The surface covered by the binder is a shallow, charged patch on a 4'-phosphopantetheinyl transferase superfamily protein from Actinomyces. Basic side chains stand beside acidic ones, a few greasy residues lie between them, and a glycine-containing loop borders the site. Enzymes of this family attach a phosphopantetheine arm to carrier proteins. The binder is a small helical protein of 64 residues.

Target sequence: MTNLQFLIGGLTRYGLVAIESFSPLQCILFPEEIAYLEGASFARRSEFKTVRRLAAEALATLNIRRPIMVPSYGGAPTWPTEVIGSLTHCKGYAAAAIAYRAIVDAIGIDAERNIPVTSRTFQIATNKTEQEYLDTVTSIDPTITNRLLLSAKESAFKAWFPKEHKKLLLRDIRIEIHAGGSFCAKLPIGGRTCSLHYGRWMRSADLLITAFIVPSGEWPTRD
Starting binder sequence: MTIDEAMDIIADKPVDSPEVRAAMAFLAANADDLEGHQDDLRALSHRILGDGDIPEFLRYIASR

Folding the sequences together gives this model.
Amino acid sequence: MTNLQFLIGGLTRYGLVAIESFSPLQCILFPEEIAYLEGASFARRSEFKTVRRLAAEALATLNIRRPIMVPSYGGAPTWPTEVIGSLTHCKGYAAAAIAYRAIVDAIGIDAERNIPVTSRTFQIATNKTEQEYLDTVTSIDPTITNRLLLSAKESAFKAWFPKEHKKLLLRDIRIEIHAGGSFCAKLPIGGRTCSLHYGRWMRSADLLITAFIVPSGEWPTRD
Amino acid sequence: MTIDEAMDIIADKPVDSPEVRAAMAFLAANADDLEGHQDDLRALSHRILGDGDIPEFLRYIASR
């Protein structure tokens, strides 16, 4: 069982597929993907190949051949029409999660090494109220809280953006982290702020993984 | 100008300002030195482009 499958175990009975790797993987890329990587470093090419291989393996479990996956505007990979998914990588780790759109409305995953968050990133990604909230959170290991908050914002944003197609600052995503491995995100949907309780998080040594996954029919509507 | 100063300018000034244009040009000219700045680049990408796609952000600043 992968770390991601453990994190989202209840959703696997709904046909969510999760695959991870702690090592670089090879992947035969399409000419369009090779062109996209023009000028990229060796490390960037290796990360790209690894996540595309994981995407191919995840899609294969659904009998779907991996298509050309050049990132669109917004950075999201292009998935087959019937599939929704999310890819993530950090030093020494990569993961893919996919599902049929019929069973999942929105999905975002994020993995990060627990290194200190820079002051610049922290100031860009948070507001003063949220910084005060973090000072009062005593139920979470303080050595991971800033990085975990950033990761939760990223996974929530990745789920949110394809549904709303709007610009959203990270500091405007409010996260509440719970010791039991859940988190809530407050996100603007249809002109109002909605509290969405679809976040999950875990730690494995210095690896932090967050997932924000909304089952079909549960994305808020204006009606 | 340093990488940190350029990033602060991009973070704080209007995107159309001459200061931001110069700071982006500086980062683009020093792209090989940005490997240790992934957090800041992701945050700036969210601020400027509306997503955390660092490769696209680097292409964007190189095209300005």
């Amino acid at each position: 069982m992968t770390n991601l499958q453990f994190l989202i175990g209840g959703l696997t009975r709904y046909g969510l597929v999760a695959i991870e790797s702690f090592s670089p993987l090879q992947c035969i890329l399409f000419p369009e993907e090779i062109a996209y990587l023009e000028g990229a470093s060796f490390a960037r090419r290796s990360e790209f190949k690894t996540v595309r291989r994981l995407a191919a393996e995840a899609l294969a479990t659904l009998n779907i051949r991996r298509p050309i996956m050049v990132p669109s505007y917004g950075g999201a990979p292009t998935w087959p029409t019937e599939v929704i998914g999310s890819l993530t990588h950090c030093k020494g780790y990569a993961a893919a999660a996919i599902a049929y759109r019929a069973i999942v409305d929105a999905i975002g995953i994020d993995a990060e090494r627990n290194i200190p968050v820079t002051s610049r990133t922290f100031q860009i990604a948070t507001n003063k109220t949220e910084q005060e909230y973090l000072d009062t959170v005593t139920s979470i290991d303080p050595t991971i809280t800033n990085r975990l908050l950033l990761s939760a914002k990223e996974s929530a944003f990745k789920a949110w953006f394809p549904k709303e197609h709007k610009k959203l600052l990270l500091r405007d995503i409010r996260i509440e982290i719970h010791a039991g491995g859940s988190f809530c995100a407050k996100l603007p949907i249809g002109g109002r702020t909605c509290s969405l309780h679809y976040g999950r998080w875990m730690r494995s040594a210095d690896l932090l993984i967050t997932a924000f996954i909304v089952p079909s029919g549960e994305w808020p509507t204006r009606d | 100008m340093t990488i940190d100063e350029a990033m602060d300018i991009i973070a704080d000034k209007p995107v159309d300002s001459p200061e931001v244009r110069a700071a982006m040009a500086f980062l683009a000219a020093n792209a090989d030195d940005l490997e240790g700045h992934q957090d800041d680049l992701r945050a700036l990408s969210h601020r400027i482009l509306g997503d955390g796609d660092i490769p696209e952000f680097l292409r964007y600043i190189a095209s300005r």

Three areas of the target matter most. The first is centred on R120, with T118, T121 and I124 nearby. Here the binder's helix 1 supplies D4, M7, D8 and A11, and its helix 3 supplies D40 and A43. The second is a mixed-charge area containing the target's D110, E112, R147 and E154, faced by the binder's D39, R42 and H46. The third is the loop around the target's G74 and G75, with F157 close by, met by the binder's D51 and D53. At the edge, the binder's P55 and R59 reach the target's R44 and Y36.

Every structure and every shift in binding described here is a model's computed prediction; none has been observed in an experiment. Each candidate is compared with the working design, the best predicted binder up to that point.

## Candidate 1: M7L

Grafting M7L onto the working design is predicted to leave its grip on the target unchanged, so the working design stays as it is. Binder residue 7 lies on helix 1, where M7 rests against the target's R120. L7 keeps that contact. The likely reason for the neutral result is that one hydrophobic side chain replaces another of similar size.

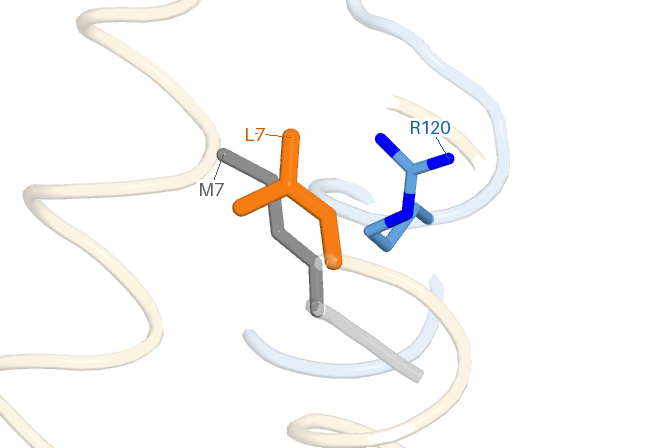
Close-up of M7L beside the target's R120, with the old side chain in gray, the new one in orange and the target residue in blue. Here and below, any dashes link polar atoms that lie close in one sampled model; the text goes by what most predictions agree on, which may be fewer bonds.

## Candidate 2: G50S

For G50S, the model expects a binder much looser than the working design, and the substitution is dropped. G50 sits in the loop after the binder's helix 3, only grazing the target's F157, F161 and K167. S50 has no steady contact, and the whole binder shifts in the model. The backbone hydrogen bonds from the binder's D4 to R120 and from its D39 to T121 are both lost. Perhaps this tight loop has little room for even a small side chain.

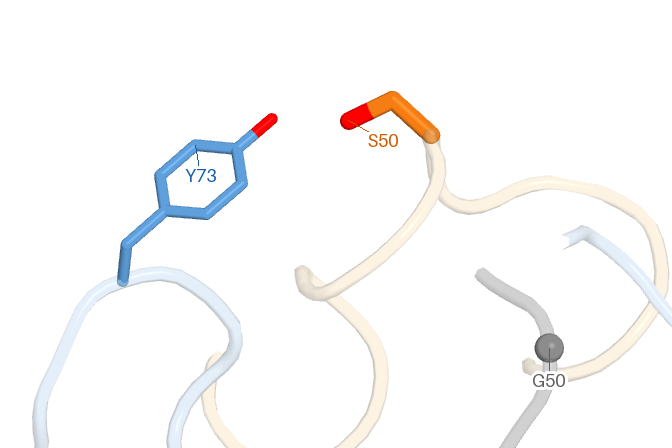
Close-up of G50S near the target's Y73, with the old binder laid onto the new pose.

## Candidate 3: A23G

The predicted binding call for A23G against the target is a gain, and the substitution is carried forward. Residue 23 lies on the binder's helix 2, away from the target, and neither alanine nor glycine makes a steady contact. The changes appear elsewhere: the binder's A11 now meets R120, and its D53 reaches G74 and hydrogen-bonds to the backbone of G75, while D40 loses its backbone-mediated bonds with T121. These shifts do not clearly explain the gain, since the substitution acts from a distance.

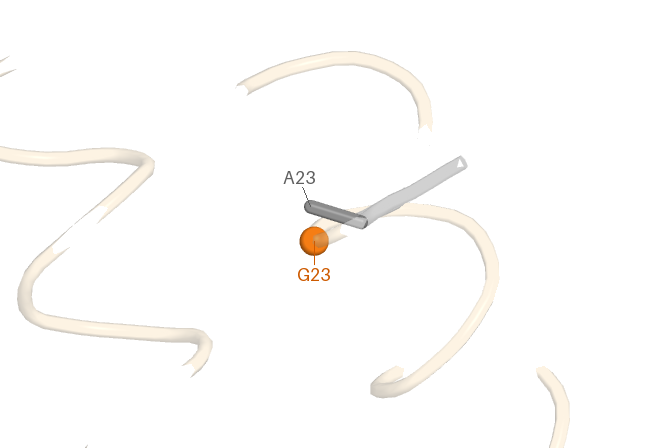
Close-up of A23G, where no target residue is close enough to be drawn.

## Candidate 4: E35G

The predicted effect of E35G on affinity is detrimental, and the working design keeps its glutamate. E35 sits in the loop before the binder's helix 3 and makes only marginal contact with the target's A43. G35 makes none, and the binder's D53 also loses its contact with G74. So slight a contact hardly accounts for the predicted loss. Removing a negative charge near a partly basic surface may contribute, but this is tentative.

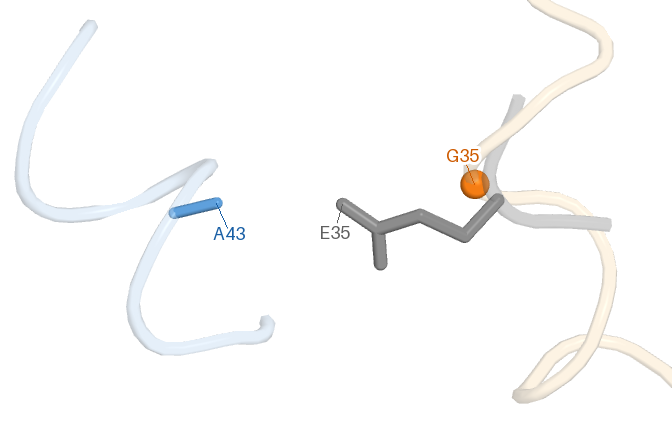
Close-up of E35G near the target's A43.

## Candidate 5: E35Q

E35Q is annotated as affinity-reducing in the model's prediction, and it is not retained. Glutamine is nearly the same size as glutamate but carries no charge. At this loop position of the binder, the faint contact with the target's A43 disappears, and no other contact is seen to change. Because both E35G and E35Q remove the negative charge, its loss is a possible common cause, although the contacts themselves do not show one.

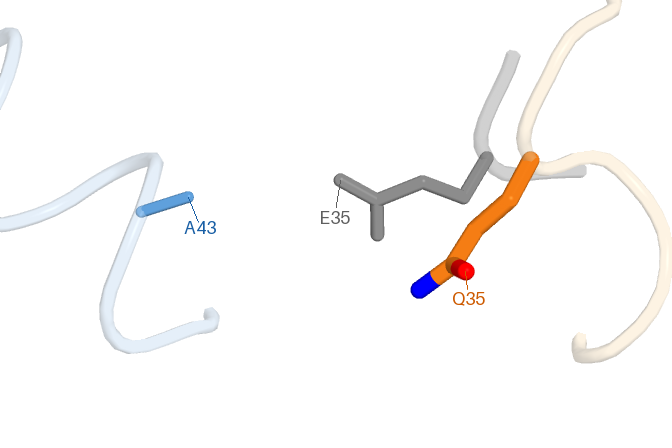
Close-up of E35Q near the target's A43.

## Candidate 6: P55G

Grafting P55G onto the working design is predicted to loosen its grip on the target, so P55 stays. This proline belongs to the binder's helix 4 and lies against the target's R44. G55 has no side chain to fill that place, and the contact vanishes. The binder's D53, in the neighbouring loop, also loses its contact with G74. The simplest inference is that the surface lost with the proline ring is not made up elsewhere.

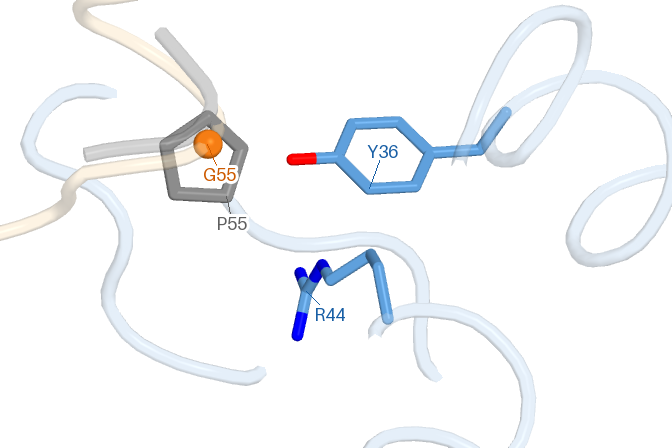
Close-up of P55G near the target's Y36 and R44.

## Candidate 7: R59Y

With R59Y, the modelled binder is likely looser than the working design, and the substitution is set aside. R59, on the binder's helix 4, both hydrogen-bonds to the target's Y36 and lies along it. Y59 keeps neither interaction, and the binder's D53 loses its contacts with G74 and G75 as well. An aromatic residue might have been expected to pair with a tyrosine, but in the model it does not. The loss of the long, polar arginine probably matters here.

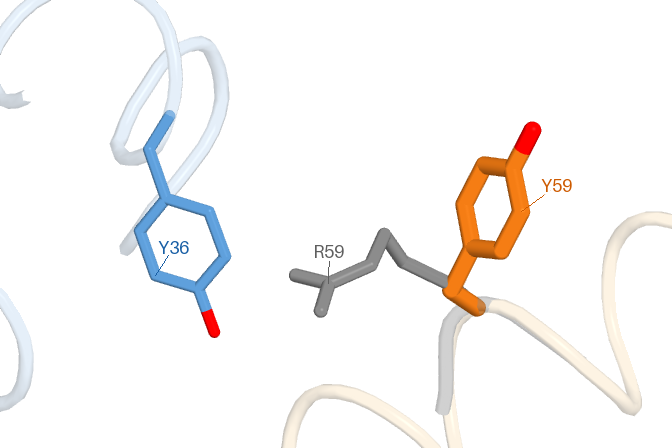
Close-up of R59Y near the target's Y36.

## Candidate 8: D8Y

The predicted binding call for D8Y is a large loss, and D8 remains in the working design. On the binder's helix 1, D8 forms a salt bridge with the target's R120. Tyrosine has no negative charge with which to replace it, which is a likely reason for the loss. The model does not place Y8 reliably, so nothing firm can be said about its new surroundings.

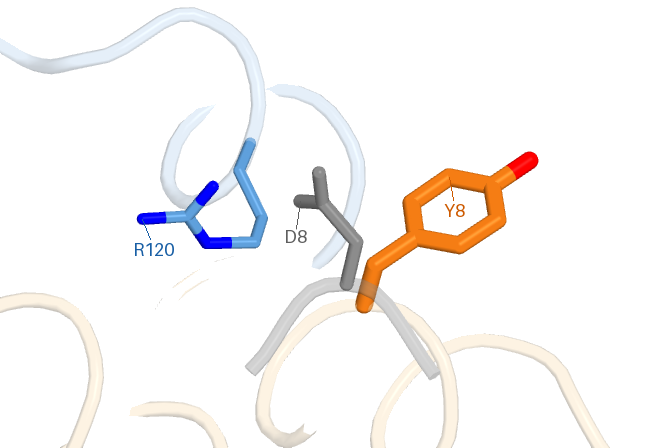
Close-up of D8Y near the target's R120.

## Candidate 9: D8E

The predicted effect of D8E on affinity is strongly detrimental, and the working design again keeps its aspartate. Glutamate has the same charge on a side chain one carbon longer, and E8 still forms the salt bridge with the target's R120. The listed contacts therefore do not explain the result. One inference that suits both substitutions tried here is that the site has no room for a side chain larger than aspartate.

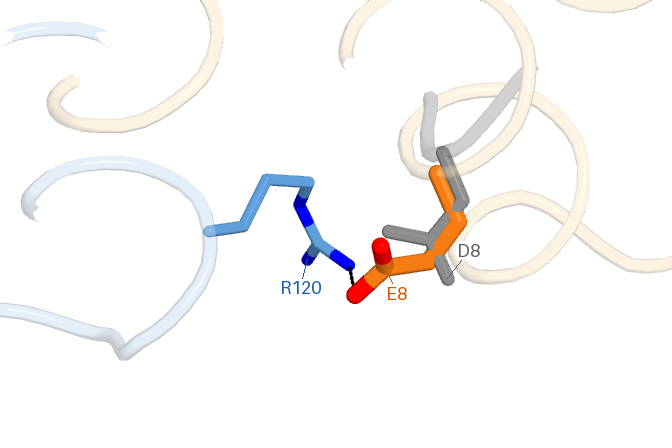
Close-up of D8E near the target's R120.

## Candidate 10: D40V

D40V is annotated as strongly affinity-reducing in the prediction, and it is not carried forward. D40, on the binder's helix 3, is a polar hub: it hydrogen-bonds to the target's T118 and T121 and forms a salt bridge with R120. V40 merely touches R120. The binder's M7 and A11 also lose their contacts with R120, though D4 and D39 gain some packing. Valine can offer neither the charge nor the hydrogen bonds, which probably accounts for much of the loss.

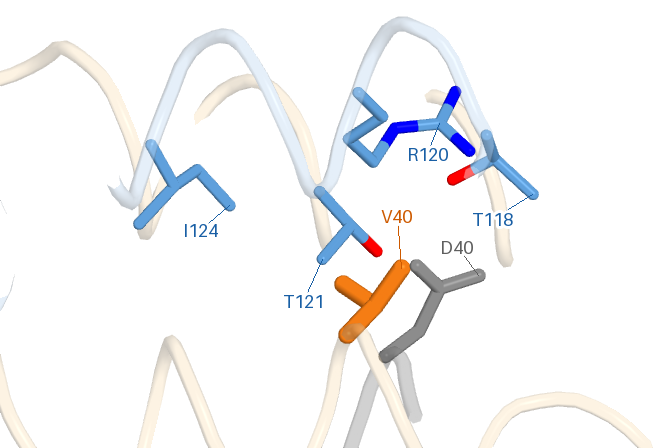
Close-up of D40V among the target's T118, R120, T121 and I124.

## Candidate 11: H46M

Grafting H46M onto the working design is predicted to loosen its grip on the target greatly, so H46 is kept. This histidine, on the binder's helix 3, combines two roles, hydrogen-bonding to the target's E154 and resting against F157 and L170. Methionine could in principle serve the greasy neighbours, but its side chain is a poor substitute in hydrogen bonding. That may explain the loss, although the model gives no reliable placement for M46.

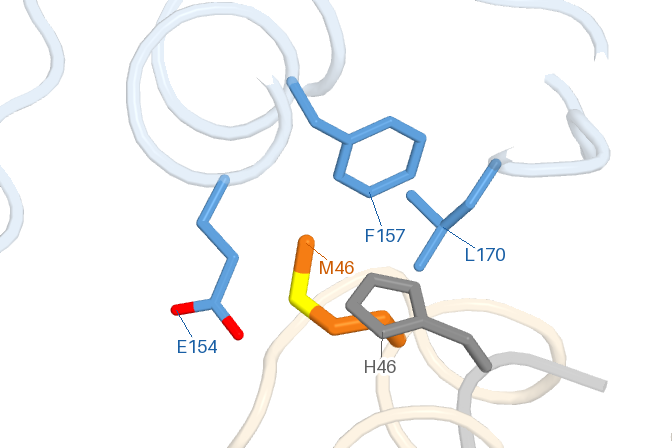
Close-up of H46M among the target's E154, F157 and L170.

## Candidate 12: A43Q

For A43Q, the model expects a binder much looser than the working design, and the alanine stays. A43 lies on the binder's helix 3, close against the target's T121 and I124. Q43 touches the same two residues, but contacts around it fall away: the binder's A11 leaves R120, its D40 leaves T118 and its D53 leaves G74. A plausible reading is that the larger, polar glutamine crowds a place suited to a small side chain.

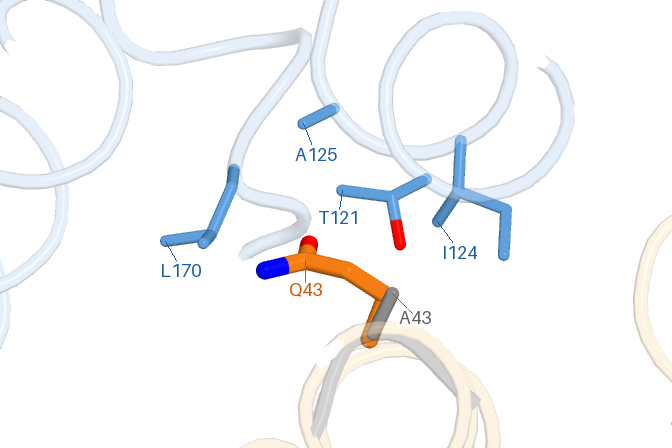
Close-up of A43Q among the target's T121, I124, A125 and L170.

## Candidate 13: D51Q

The predicted binding call for D51Q is a gain, and the substitution joins the working design. Residue 51 is in the loop after the binder's helix 3, and Q51 lies against the target's G74 and F157 just as D51 did. Nearby, the binder's E56 now meets Y73, while D53 gives up its hydrogen bond to the backbone of G75. The aspartate made no salt bridge here, so an uncharged side chain with more reach may simply suit the spot better.

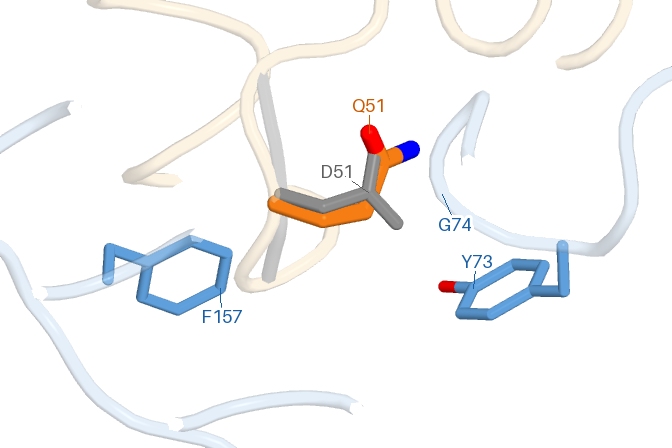
Close-up of D51Q among the target's Y73, G74 and F157.

## Candidate 14: D40L

The predicted effect of D40L on affinity is detrimental, and D40 is retained. L40 lies against the target's R120 and T121, but the hydrogen bonds to T118 and T121 and the salt bridge with R120 are gone. Elsewhere, the binder's R42 loses its salt bridge with D110, while H46 gains a hydrogen bond to the backbone of L168. As with D40V, a hydrophobic side chain probably cannot repay the lost polar interactions, even when it is larger.

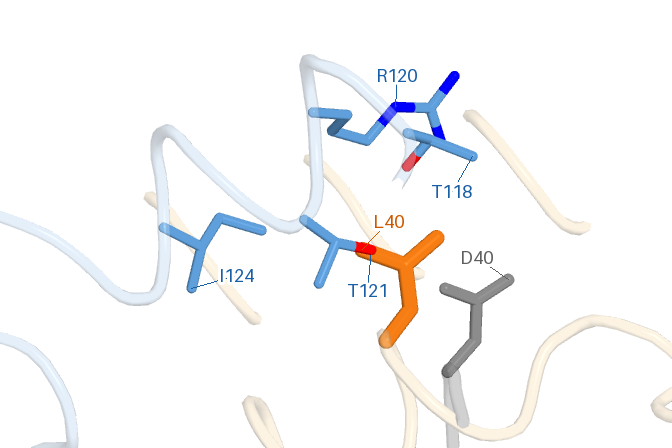
Close-up of D40L among the target's T118, R120, T121 and I124.

## Candidate 15: D12N

D12N is annotated as affinity-neutral in the prediction, and the working design does not change. Residue 12 is on the binder's helix 1 but has no steady contact with the target as either aspartate or asparagine. Removing a charge at this position appears to matter little, probably because the side chain is not part of the interface.

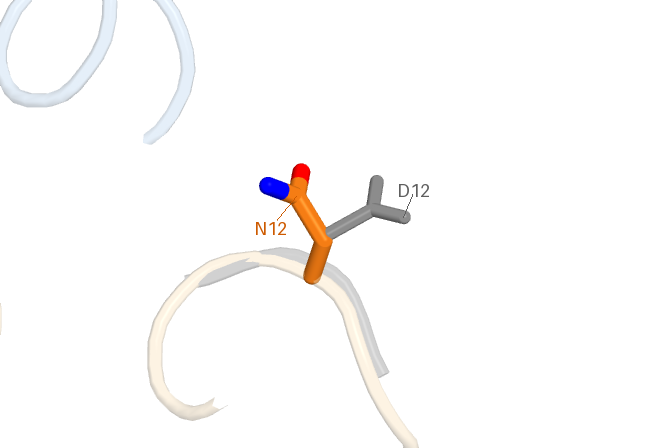
Close-up of D12N, where no target residue is close enough to be drawn.

## Candidate 16: R64Q

Grafting R64Q onto the working design is predicted to leave its grip on the target unchanged, and the arginine is kept. R64 is the binder's last residue, in a loose tail beyond helix 4. Neither it nor Q64 makes a steady contact with the target, so the absence of a predicted effect is unsurprising.

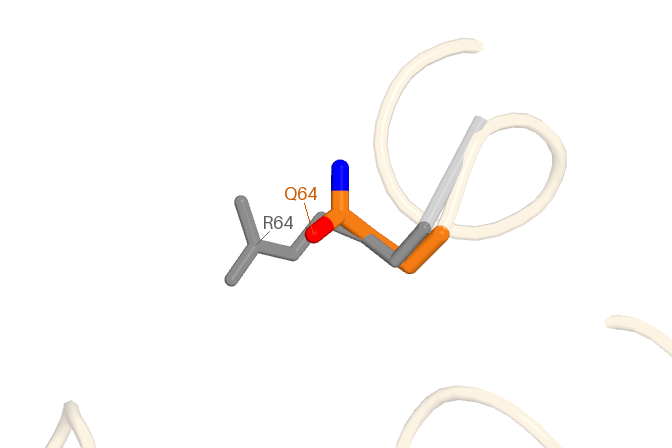
Close-up of R64Q, where no target residue is close enough to be drawn.

## Candidate 17: G50E

With G50E, the modelled binder is likely much looser than the working design, which keeps its glycine. In the loop after the binder's helix 3, G50 only skims the target's F157, K167 and L168, and E50 only skims Y73. The binder's position shifts again, and contacts from its A11 to R120, D40 to T118 and D53 to G74 are lost. Since G50S is also predicted to be far weaker, the shared problem may be the presence of any side chain in this loop.

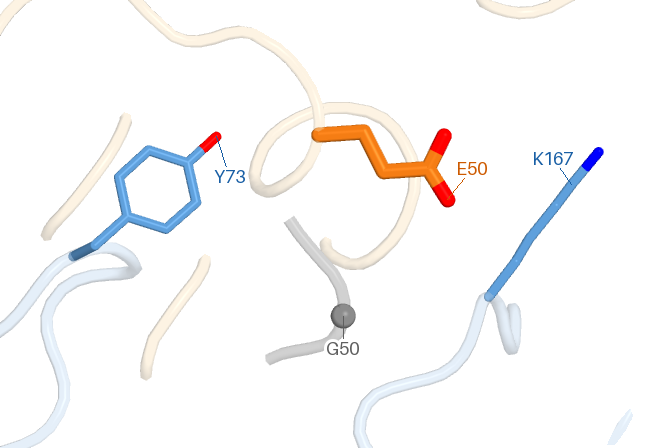
Close-up of G50E near the target's Y73 and K167, with the old binder laid onto the new pose.

## Candidate 18: D39S

The predicted binding call for D39S is a gain, and the substitution is carried forward. D39, on the binder's helix 3, forms a salt bridge with the target's R147 but also sits near E112, a residue of like charge. S39 replaces the salt bridge with a hydrogen bond to R147 and gives up the backbone bond to T121. The binder's R42 gains a salt bridge with E154. Relief from the repulsion near E112 is a reasonable explanation, though not a proven one.

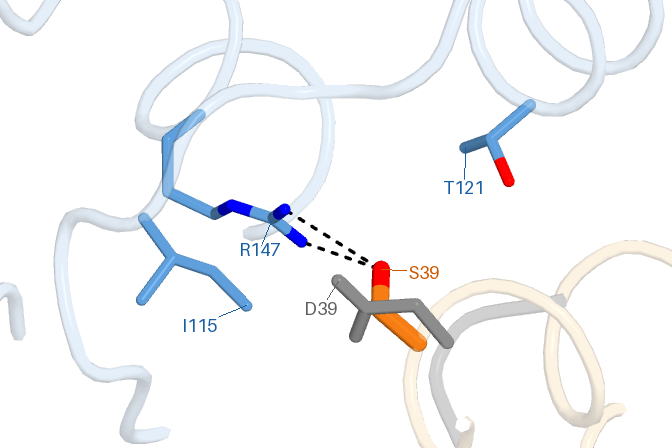
Close-up of D39S among the target's I115, T121 and R147.

## The final design and what the target wants

The best predicted design carries A23G, D51Q and D39S together, and its predicted binding is far stronger than that of the starting binder.

Final binder sequence: MTIDEAMDIIADKPVDSPEVRAGMAFLAANADDLEGHQSDLRALSHRILGQGDIPEFLRYIASR

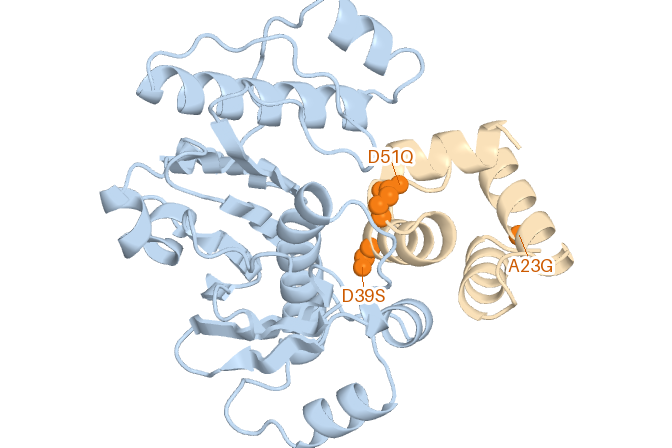
The whole final complex, with the target in pale blue, the binder in pale orange and the side chains that differ from the start shown as orange spheres.

The predictions favor a binder that answers the target's R120 with acidic side chains. D40 is best supported: both hydrophobic replacements are predicted to weaken binding, and both lose its hydrogen bonds and salt bridge. At position 8, charge alone is not enough, since glutamate fares as badly as tyrosine in the prediction; a short aspartate is favored. D4 also pairs with R120, but no substitution there tests it. Position 7 needs only a hydrophobic side chain of moderate size, as methionine and leucine are predicted to be equivalent.

Beside the target's T121 and I124, position 43 favors a small residue such as alanine. Position 46 favors histidine, which can meet both E154 and the greasy pair F157 and L170. The mixed-charge area calls for more care. The binder's R42 suits the acidic D110, E112 and E154, whereas an acidic residue at position 39 brings like charges together near E112. Serine is the predicted improvement there, even at the cost of a salt bridge.

Around the target's glycine loop, an uncharged glutamine at position 51 is favored over aspartate, and position 50 should stay glycine. At the edge, P55 against R44 and R59 against Y36 are each worth keeping, since the single replacement tried at each is predicted to weaken binding. E35 also seems worth keeping, although its contacts do not say why. The benefit of A23G, far from the target, is likewise unexplained and should not be read as a general rule. Changes at positions 12 and 64, which do not touch the target, are predicted to make little difference.

Overall, the predictions advise against trading the polar hub at position 40 for greasy bulk, enlarging side chains at positions 8 and 43, or adding any side chain at position 50. They also suggest judging each negative charge by its neighbours: useful beside R120, but less welcome near E112.